The starting design is a 72-residue minibinder modelled against a thioesterase domain-containing protein from Alphaproteobacteria. It lays its third strand along the edge of a target strand, rests its helix against a helical stretch of the target, and meets a loop near the target's N-terminus with its fourth and fifth strands.

Target sequence: MSSPNALNRELHRSLPEGSRIHERPRLEDYPLHTTEKLRFADTDCNGHISNAVFAVCCQNARMELLHAPQRVPVPINAQFVIARLEIDFLGEMHWPGEVMIGSRCDHVGRSSLLMTQALFVDGRCAANARSTVVLMDRATRRAAPLPPETALALRGFCALPNGNGPVHSHWPGQEE

Starting binder sequence: MSISFSEGFVTIDGRRFRITNFELTPNSIKIYAEDEDGEEYLVFELKFEEPATSDEALDALMEIVFNYKEEN

Folding the sequences together gives this model.
């Protein structure tokens, strides 16, 4: 396992890339729903679920789509890999309880897709996540184009084109 | 310098920062947190010597958050 880099001796103000301004999503805005039971082992001794577990929940929910051949066929010579995961933490999760993860594809590209996920506890959105997933050829370890069957299946899990989600005063190009 | 993770915070030399964002790529893990005034900082960065798989990056993140402590 790689060792962490030593922290800089001086903290630097820095903002994460990506947009942080979002309307609060609702679980029904996502075509795929996953339920995970929160475990005490995932806490830091006081019942607060560790922030790293949020990322694991996102991965498990992605796997329910991307590693389910009956939903998304993938050629045997290729696999999905993640190129980027960003998580914005909006609230805490506490043991005991359940988290509901909403997942959708926002865009299906030539060899990639953009996914958005949100985590809900007690009806509150505790986190938003955005990920870039790429189809990779196993032998060359380079991006491979999505086969038409795969792309079609993924598009079945896209958010509907929602002109009312973002304001459309100048769009389609203003928020995209 | 000391750093530890607990309850959604990173504590650095006794000062608490609320974790606001994780960014994971094959090349790095970045953890952002805000101080009491809401100013955000990059408070932790692990750079991978070779590109990490998603499983490797998540394993590293779990190791950081559950087990990382540094005291001087």
């Amino acid at each position: 396992m790689s060792s962490p880099n030593a922290l800089n001796r001086e903290l630097h103000r820095s903002l994460p890339e990506g947009s942080r301004i979002h309307e609060r999503p609702r679980l029904e805005d996502y075509p795929l729903h996953t339920t995970e039971k929160l475990r005490f082992a995932d806490t830091d001794c006081n019942g607060h679920i560790s922030n790293a577990v949020f990322a694991v929940c996102c991965q498990n929910a992605r796997m329910e789509l991307l590693h389910a051949p009956q939903r998304v066929p993938v050629p045997i010579n290729a696999q999905f890999v993640i190129a980027r995961l960003e998580i914005d933490f909006l609230g805490e999760m506490h043991w005991p309880g359940e988290v509901m993860i909403g997942s959708r594809c926002d865009h299906v590209g030539r060899s990639s897709l953009l996914m958005t996920q949100a985590l809900f506890v007690d009806g509150r959105c505790a986190a938003n996540a955005r990920s870039t997933v790429v189809l990779m050829d196993r032998a060359t370890r380079r991006a491979a184009p999505l086969p038409p069957e795969t792309a079609l299946a993924l598009r079945g899990f896209c958010a509907l084109p929602n002109g009312n989600g973002p304001v459309h005063s100048h769009w389609p190009g203003q928020e995209e | 310098m000391s750093i530890s993770f607990s309850e959604g915070f990173v504590t650095i030399d006794g000062r608490r920062f609320r974790i606001t964002n994780f960014e994971l790529t094959p090349n790095s893990i970045k953890i952002y947190a805000e101080d009491e005034d809401g100013e955000e900082y990059l408070v932790f960065e692990l750079k991978f010597e070779e590109p990490a798989t998603s499983d490797e990056a998540l394993d590293a993140l779990m190791e950081i958050v559950f087990n990382y402590k540094e005291e001087n």

Binder T20, F22 and L24 form backbone hydrogen bonds with target F89, I87 and L85, respectively. On the binder helix, L58, L61, M62 and V65 cover a patch around target A52, V53, A55 and V56. All structures and binding outcomes here are computational estimates, and none has been measured. Each round mutates the template, meaning the best design so far, and is judged against it.

Round 1 makes E23K on the binder's third strand, where the glutamate forms a salt bridge with target R84 but also lies near the like charges of target E17 and E86. The mutation is expected to reduce affinity, and the template keeps E23. The lysine pairs with target E17 and lies against E86, while binder E70 picks up a salt bridge with target R9. These gains apparently do not make up for losing the pairing with R84, right beside the joined strands.

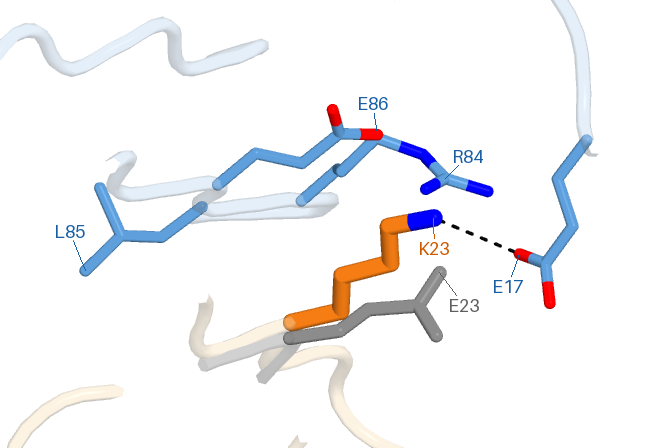
E23K near target E17, R84, L85 and E86, with the old side chain in gray, the new one in orange and target residues in blue. Dashes in these pictures mark polar contacts in a single prediction; only those that persist from model to model count as bonds in the text.

Round 2 tries E39W on the fifth strand, replacing a glutamate that forms a salt bridge with target R13. Computed binding goes down sharply, and the mutation is dropped. The prediction yields no reliable placement for this variant, so its contacts cannot be read. Lost charge pairing and the bulk of tryptophan are both possible causes.

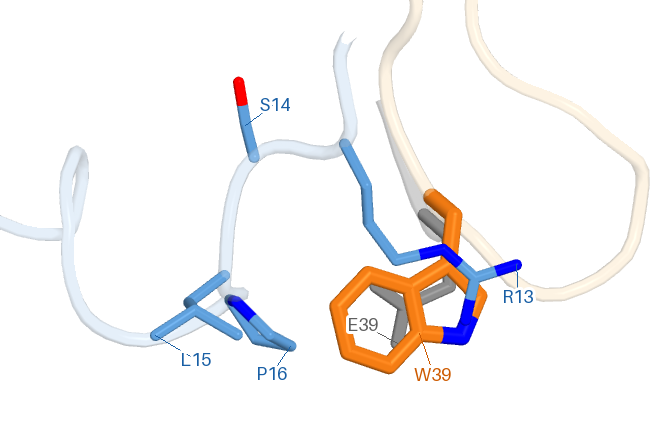
E39W beside target R13, S14, L15 and P16.

In round 3, M62V changes a helix residue that lies across target A52, V53 and V56. Computed binding goes down, so methionine stays. Valine reaches only A52. A long, flexible side chain probably covers this hydrophobic patch better than a short, branched one, which is also less favorable in a helix.

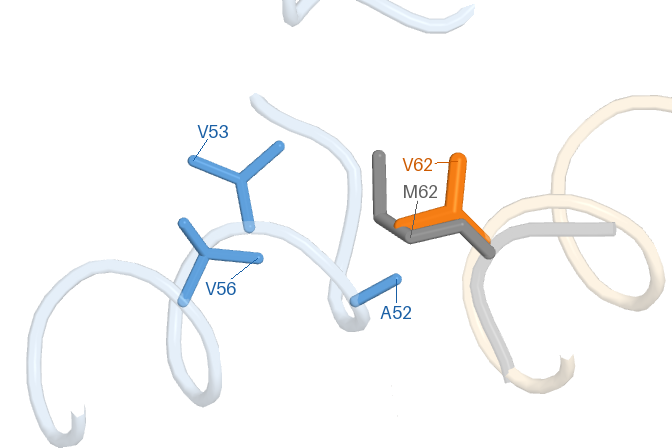
M62V with target A52, V53 and V56.

Round 4 makes D55N near the start of the binder helix, where the aspartate hydrogen bonds to target Q59. This is expected to enhance affinity, and N55 enters the template. Asparagine keeps the bond to Q59, and binder F66 loses touch with target V53, so the contacts do not explain the gain. One possibility is that a neutral amide costs less than a charged group to draw out of water when its partner is uncharged.

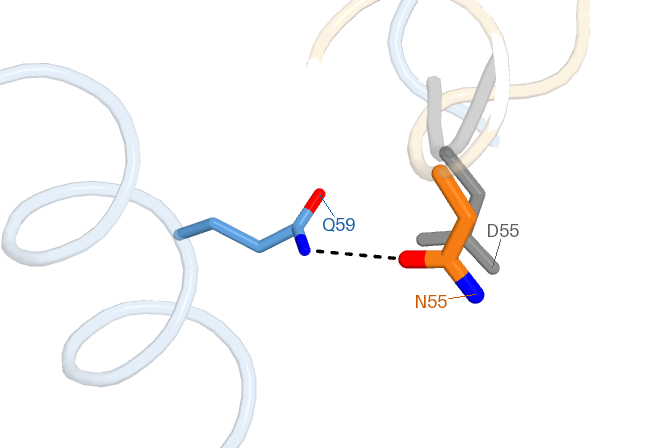
D55N next to target Q59.

Round 5 introduces S54E one position earlier, where the serine only grazes target Q59 and I82. Computed binding goes up by a large margin, and the template now carries S54E/D55N. The glutamate lies against both of those target residues, hydrogen bonds to Q59 and forms a salt bridge with target R62. Its extra length likely lets it fill space that serine leaves open while delivering a negative charge to the arginine.

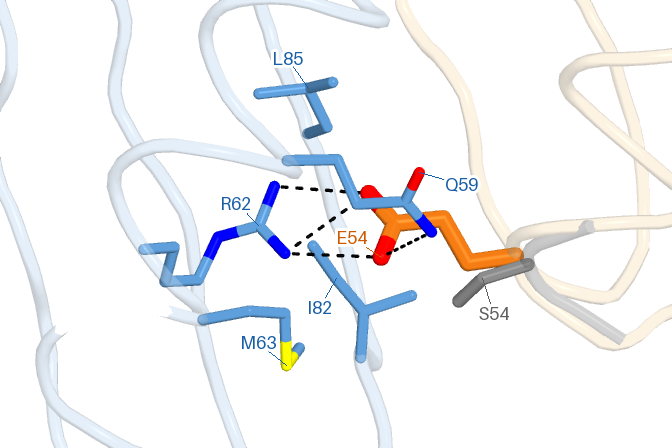
S54E among target Q59, R62, M63, I82 and L85.

Round 6 tests F22L in the third strand. The phenylalanine contacts target N51 and F89, and its backbone bonds to target I87. The change is expected to enhance affinity, making the template F22L/S54E/D55N. Leucine retains the backbone bond and the F89 contact, while binder I19 now meets target N51. Binder N21 gains a hydrogen bond to target E86, and binder E23 no longer sits close to that like charge. The smaller side chain may let the strands settle into a better fit.

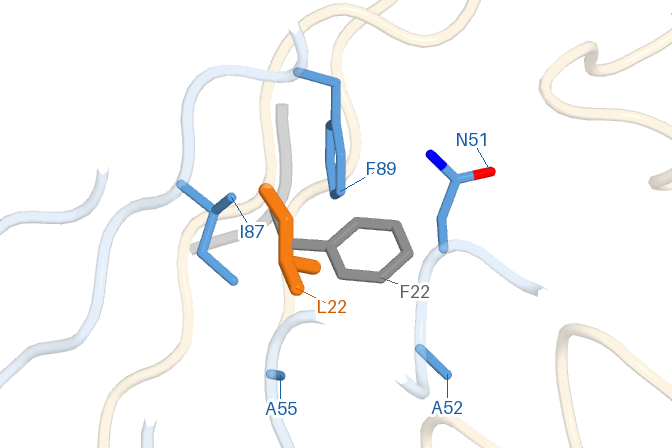
F22L with target N51, A52, A55, I87 and F89.

Round 7 makes E54L, at the glutamate that touches target Q59 and I82 and has polar interactions with Q59 and R62. A large reduction in affinity is predicted, and E54 remains. Leucine still rests against Q59 and I82 but can form neither the hydrogen bond nor the salt bridge, and binder L58 loses contact with target V56. This suggests that much of the glutamate's value lies in its polar tip, beyond simply filling space.

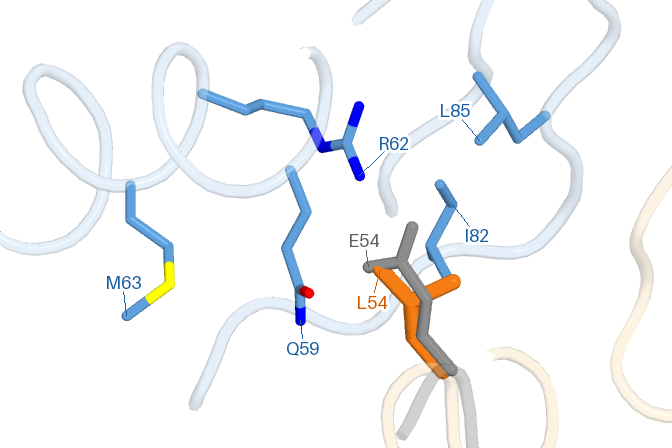
E54L among target Q59, R62, M63, I82 and L85.

In round 8, L24F alters a strand residue that meets target L85 through both side-chain contact and backbone hydrogen bonding. Computed binding goes down, and the template is unchanged. Phenylalanine preserves those interactions and also reaches target I82, so no lost contact accounts for the result. The rigid ring may fit this space less comfortably than leucine does.

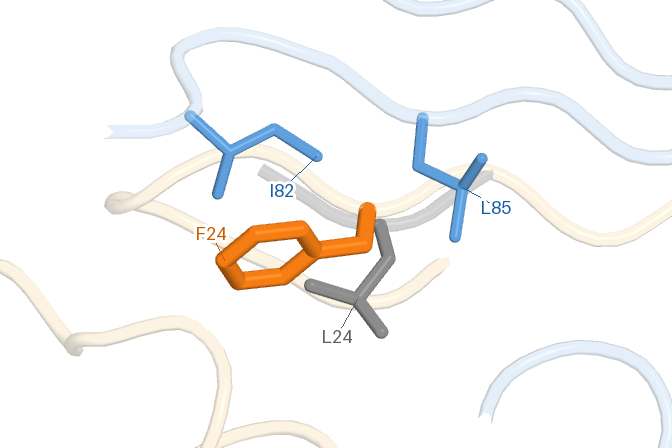
L24F beside target I82 and L85.

Round 9 tries L24H, replacing the same leucine against target L85. This is expected to reduce affinity greatly, and L24 is retained. Histidine likewise keeps the L85 interactions and reaches I82, but binder N21 loses its hydrogen bond to target E86. Taken with the phenylalanine result, this suggests that a ring suits the site poorly, and that a polar ring pays a further cost for sitting against hydrophobic side chains.

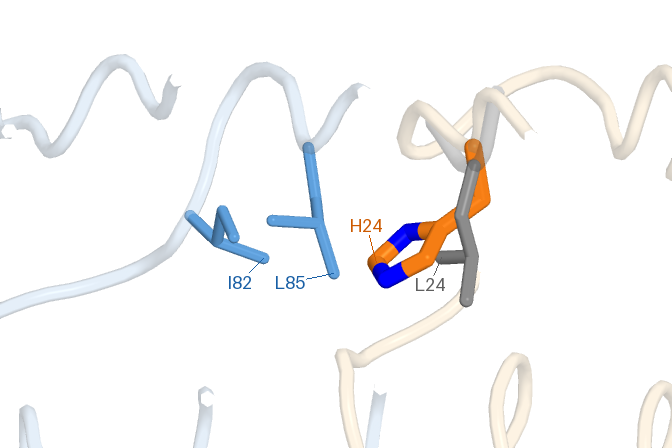
L24H beside target I82 and L85.

Round 10 makes M1A at the binder's N-terminus, which has no consistent target contact in the current template. Computed binding is about the same, and the mutation is not carried forward. Alanine only brushes target L7. Binder N21 and Y32 gain contact with target P16, and binder E39 with target R13, to no evident benefit. The terminal side chain seems to contribute little.

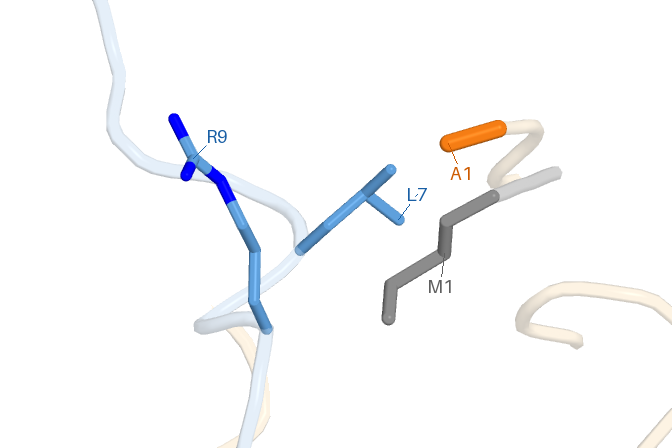
M1A near target L7 and R9.

Round 11 tests D59L on the binder helix, at an aspartate with no lasting contact with the target. Expected affinity is essentially unchanged, so the template keeps D59. Leucine finds no stable partner either, which probably explains why even this large change in chemistry makes no difference.

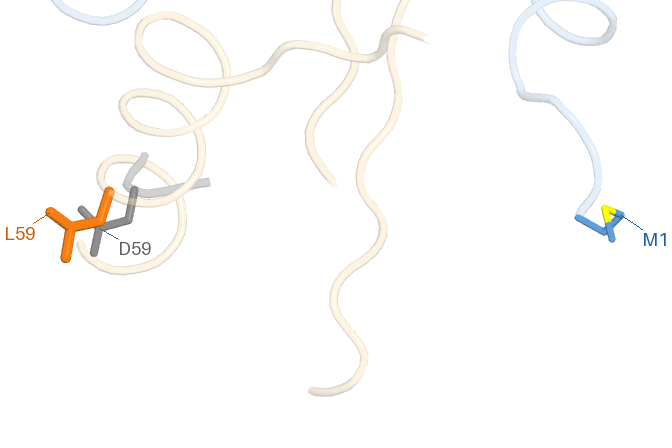
Binder D59L with the target's M1.

In round 12, R18K replaces a third-strand arginine that only skims target F89. Computed binding holds roughly level, and R18 stays. Lysine makes a similarly faint contact with target E92. The swap preserves the positive charge at what appears to be the rim of the interface.

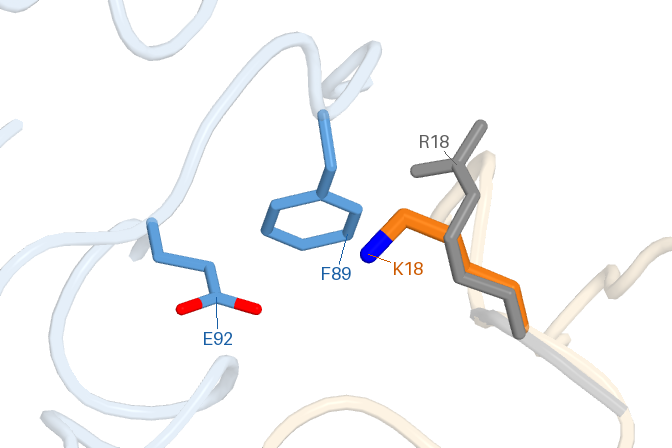
R18K near target F89 and E92.

Round 13 makes E40A on the fifth strand, where the glutamate lightly touches target H12, R13, S14 and L15. No clear effect on affinity is expected, and the mutation is left out. Alanine still grazes H12 and R13, and binder F66 gains contact with target T43. Unlike the glutamate at binder position 54, this one has no salt bridge to lose, which may be why it can be trimmed.

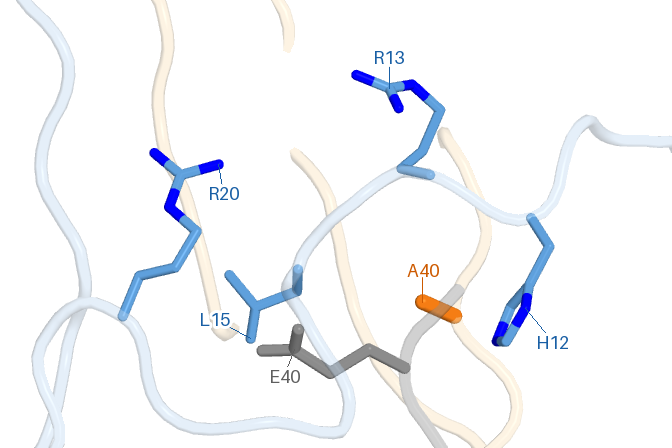
E40A with target H12, R13, L15 and R20.

Round 14 tries I19L, at a strand residue lying against target N51 and F89. Computed binding changes little, and the template retains I19. Leucine holds on to N51 but not F89, while binder F66 again picks up target T43. The site seems to accept either of these similarly sized aliphatic side chains.

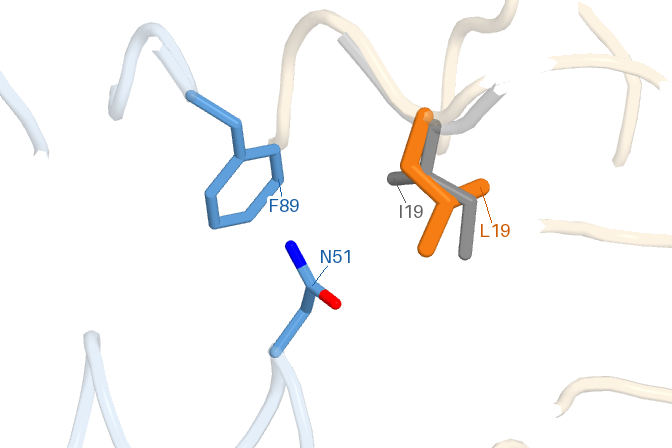
I19L beside target N51 and F89.

Round 15 makes E54Q, at the glutamate that contacts target I82, hydrogen bonds to Q59 and pairs with R62. The mutation is expected to reduce affinity and is not adopted. Glutamine still lies against Q59 and I82, but the Q59 hydrogen bond is gone and an ordinary hydrogen bond to R62 replaces the salt bridge. Binder L58 again loses target V56. Because glutamine nearly matches glutamate in shape, the drop points to the charge, and its remaining bond to R62 may explain why it fares better than leucine.

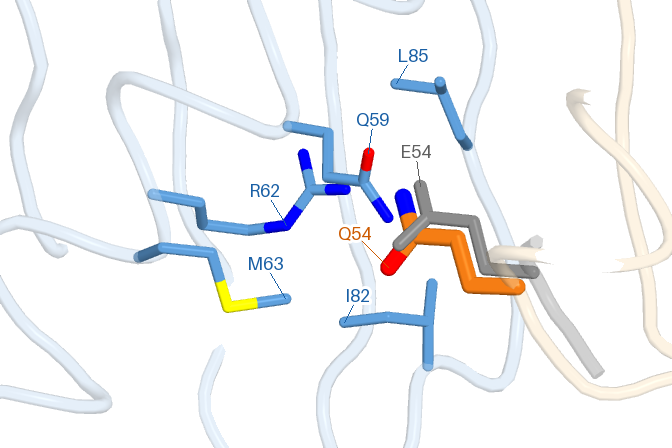
E54Q among target Q59, R62, M63, I82 and L85.

The best design overall is F22L/S54E/D55N. Its interface is predicted with confidence, and its computed binding is far stronger than that of the starting design.

Final binder sequence: MSISFSEGFVTIDGRRFRITNLELTPNSIKIYAEDEDGEEYLVFELKFEEPATENEALDALMEIVFNYKEEN

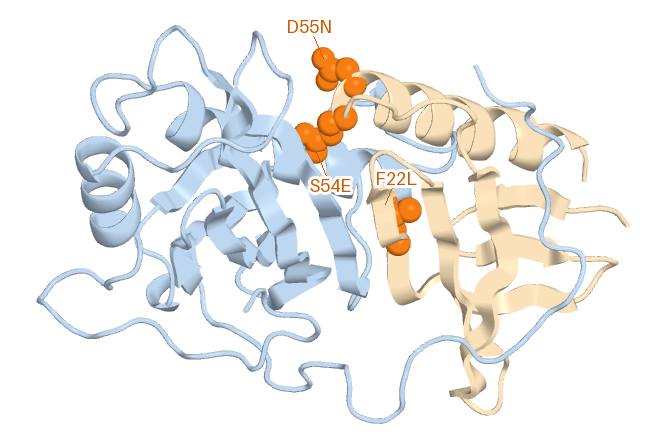
The final complex, with the target in pale blue, the binder in pale orange and the side chains that differ from the start as orange spheres.

For this target, the predictions favor a binder strand whose backbone pairs with target L85, I87 and F89, alongside a helix covering the patch from target A52 to Q59. On the strand, they prefer leucine to the rings tried at binder positions 22 and 24, and glutamate to lysine at 23, opposite target R84. On the helix, they favor glutamate at 54 to engage target Q59 and R62, neutral asparagine at 55 to bond with Q59, and the reach of methionine at 62 over target A52 and V53.

The changes to avoid, by these predictions, are removing the charge at binder position 54, reversing it at 23, placing phenylalanine or especially histidine at 24, and shortening 62 to valine. Tryptophan at 39 is also disfavored, though the reason is uncertain. Binder positions 1, 18, 19, 40 and 59 each tolerate the substitution tried, with no predicted gain in affinity.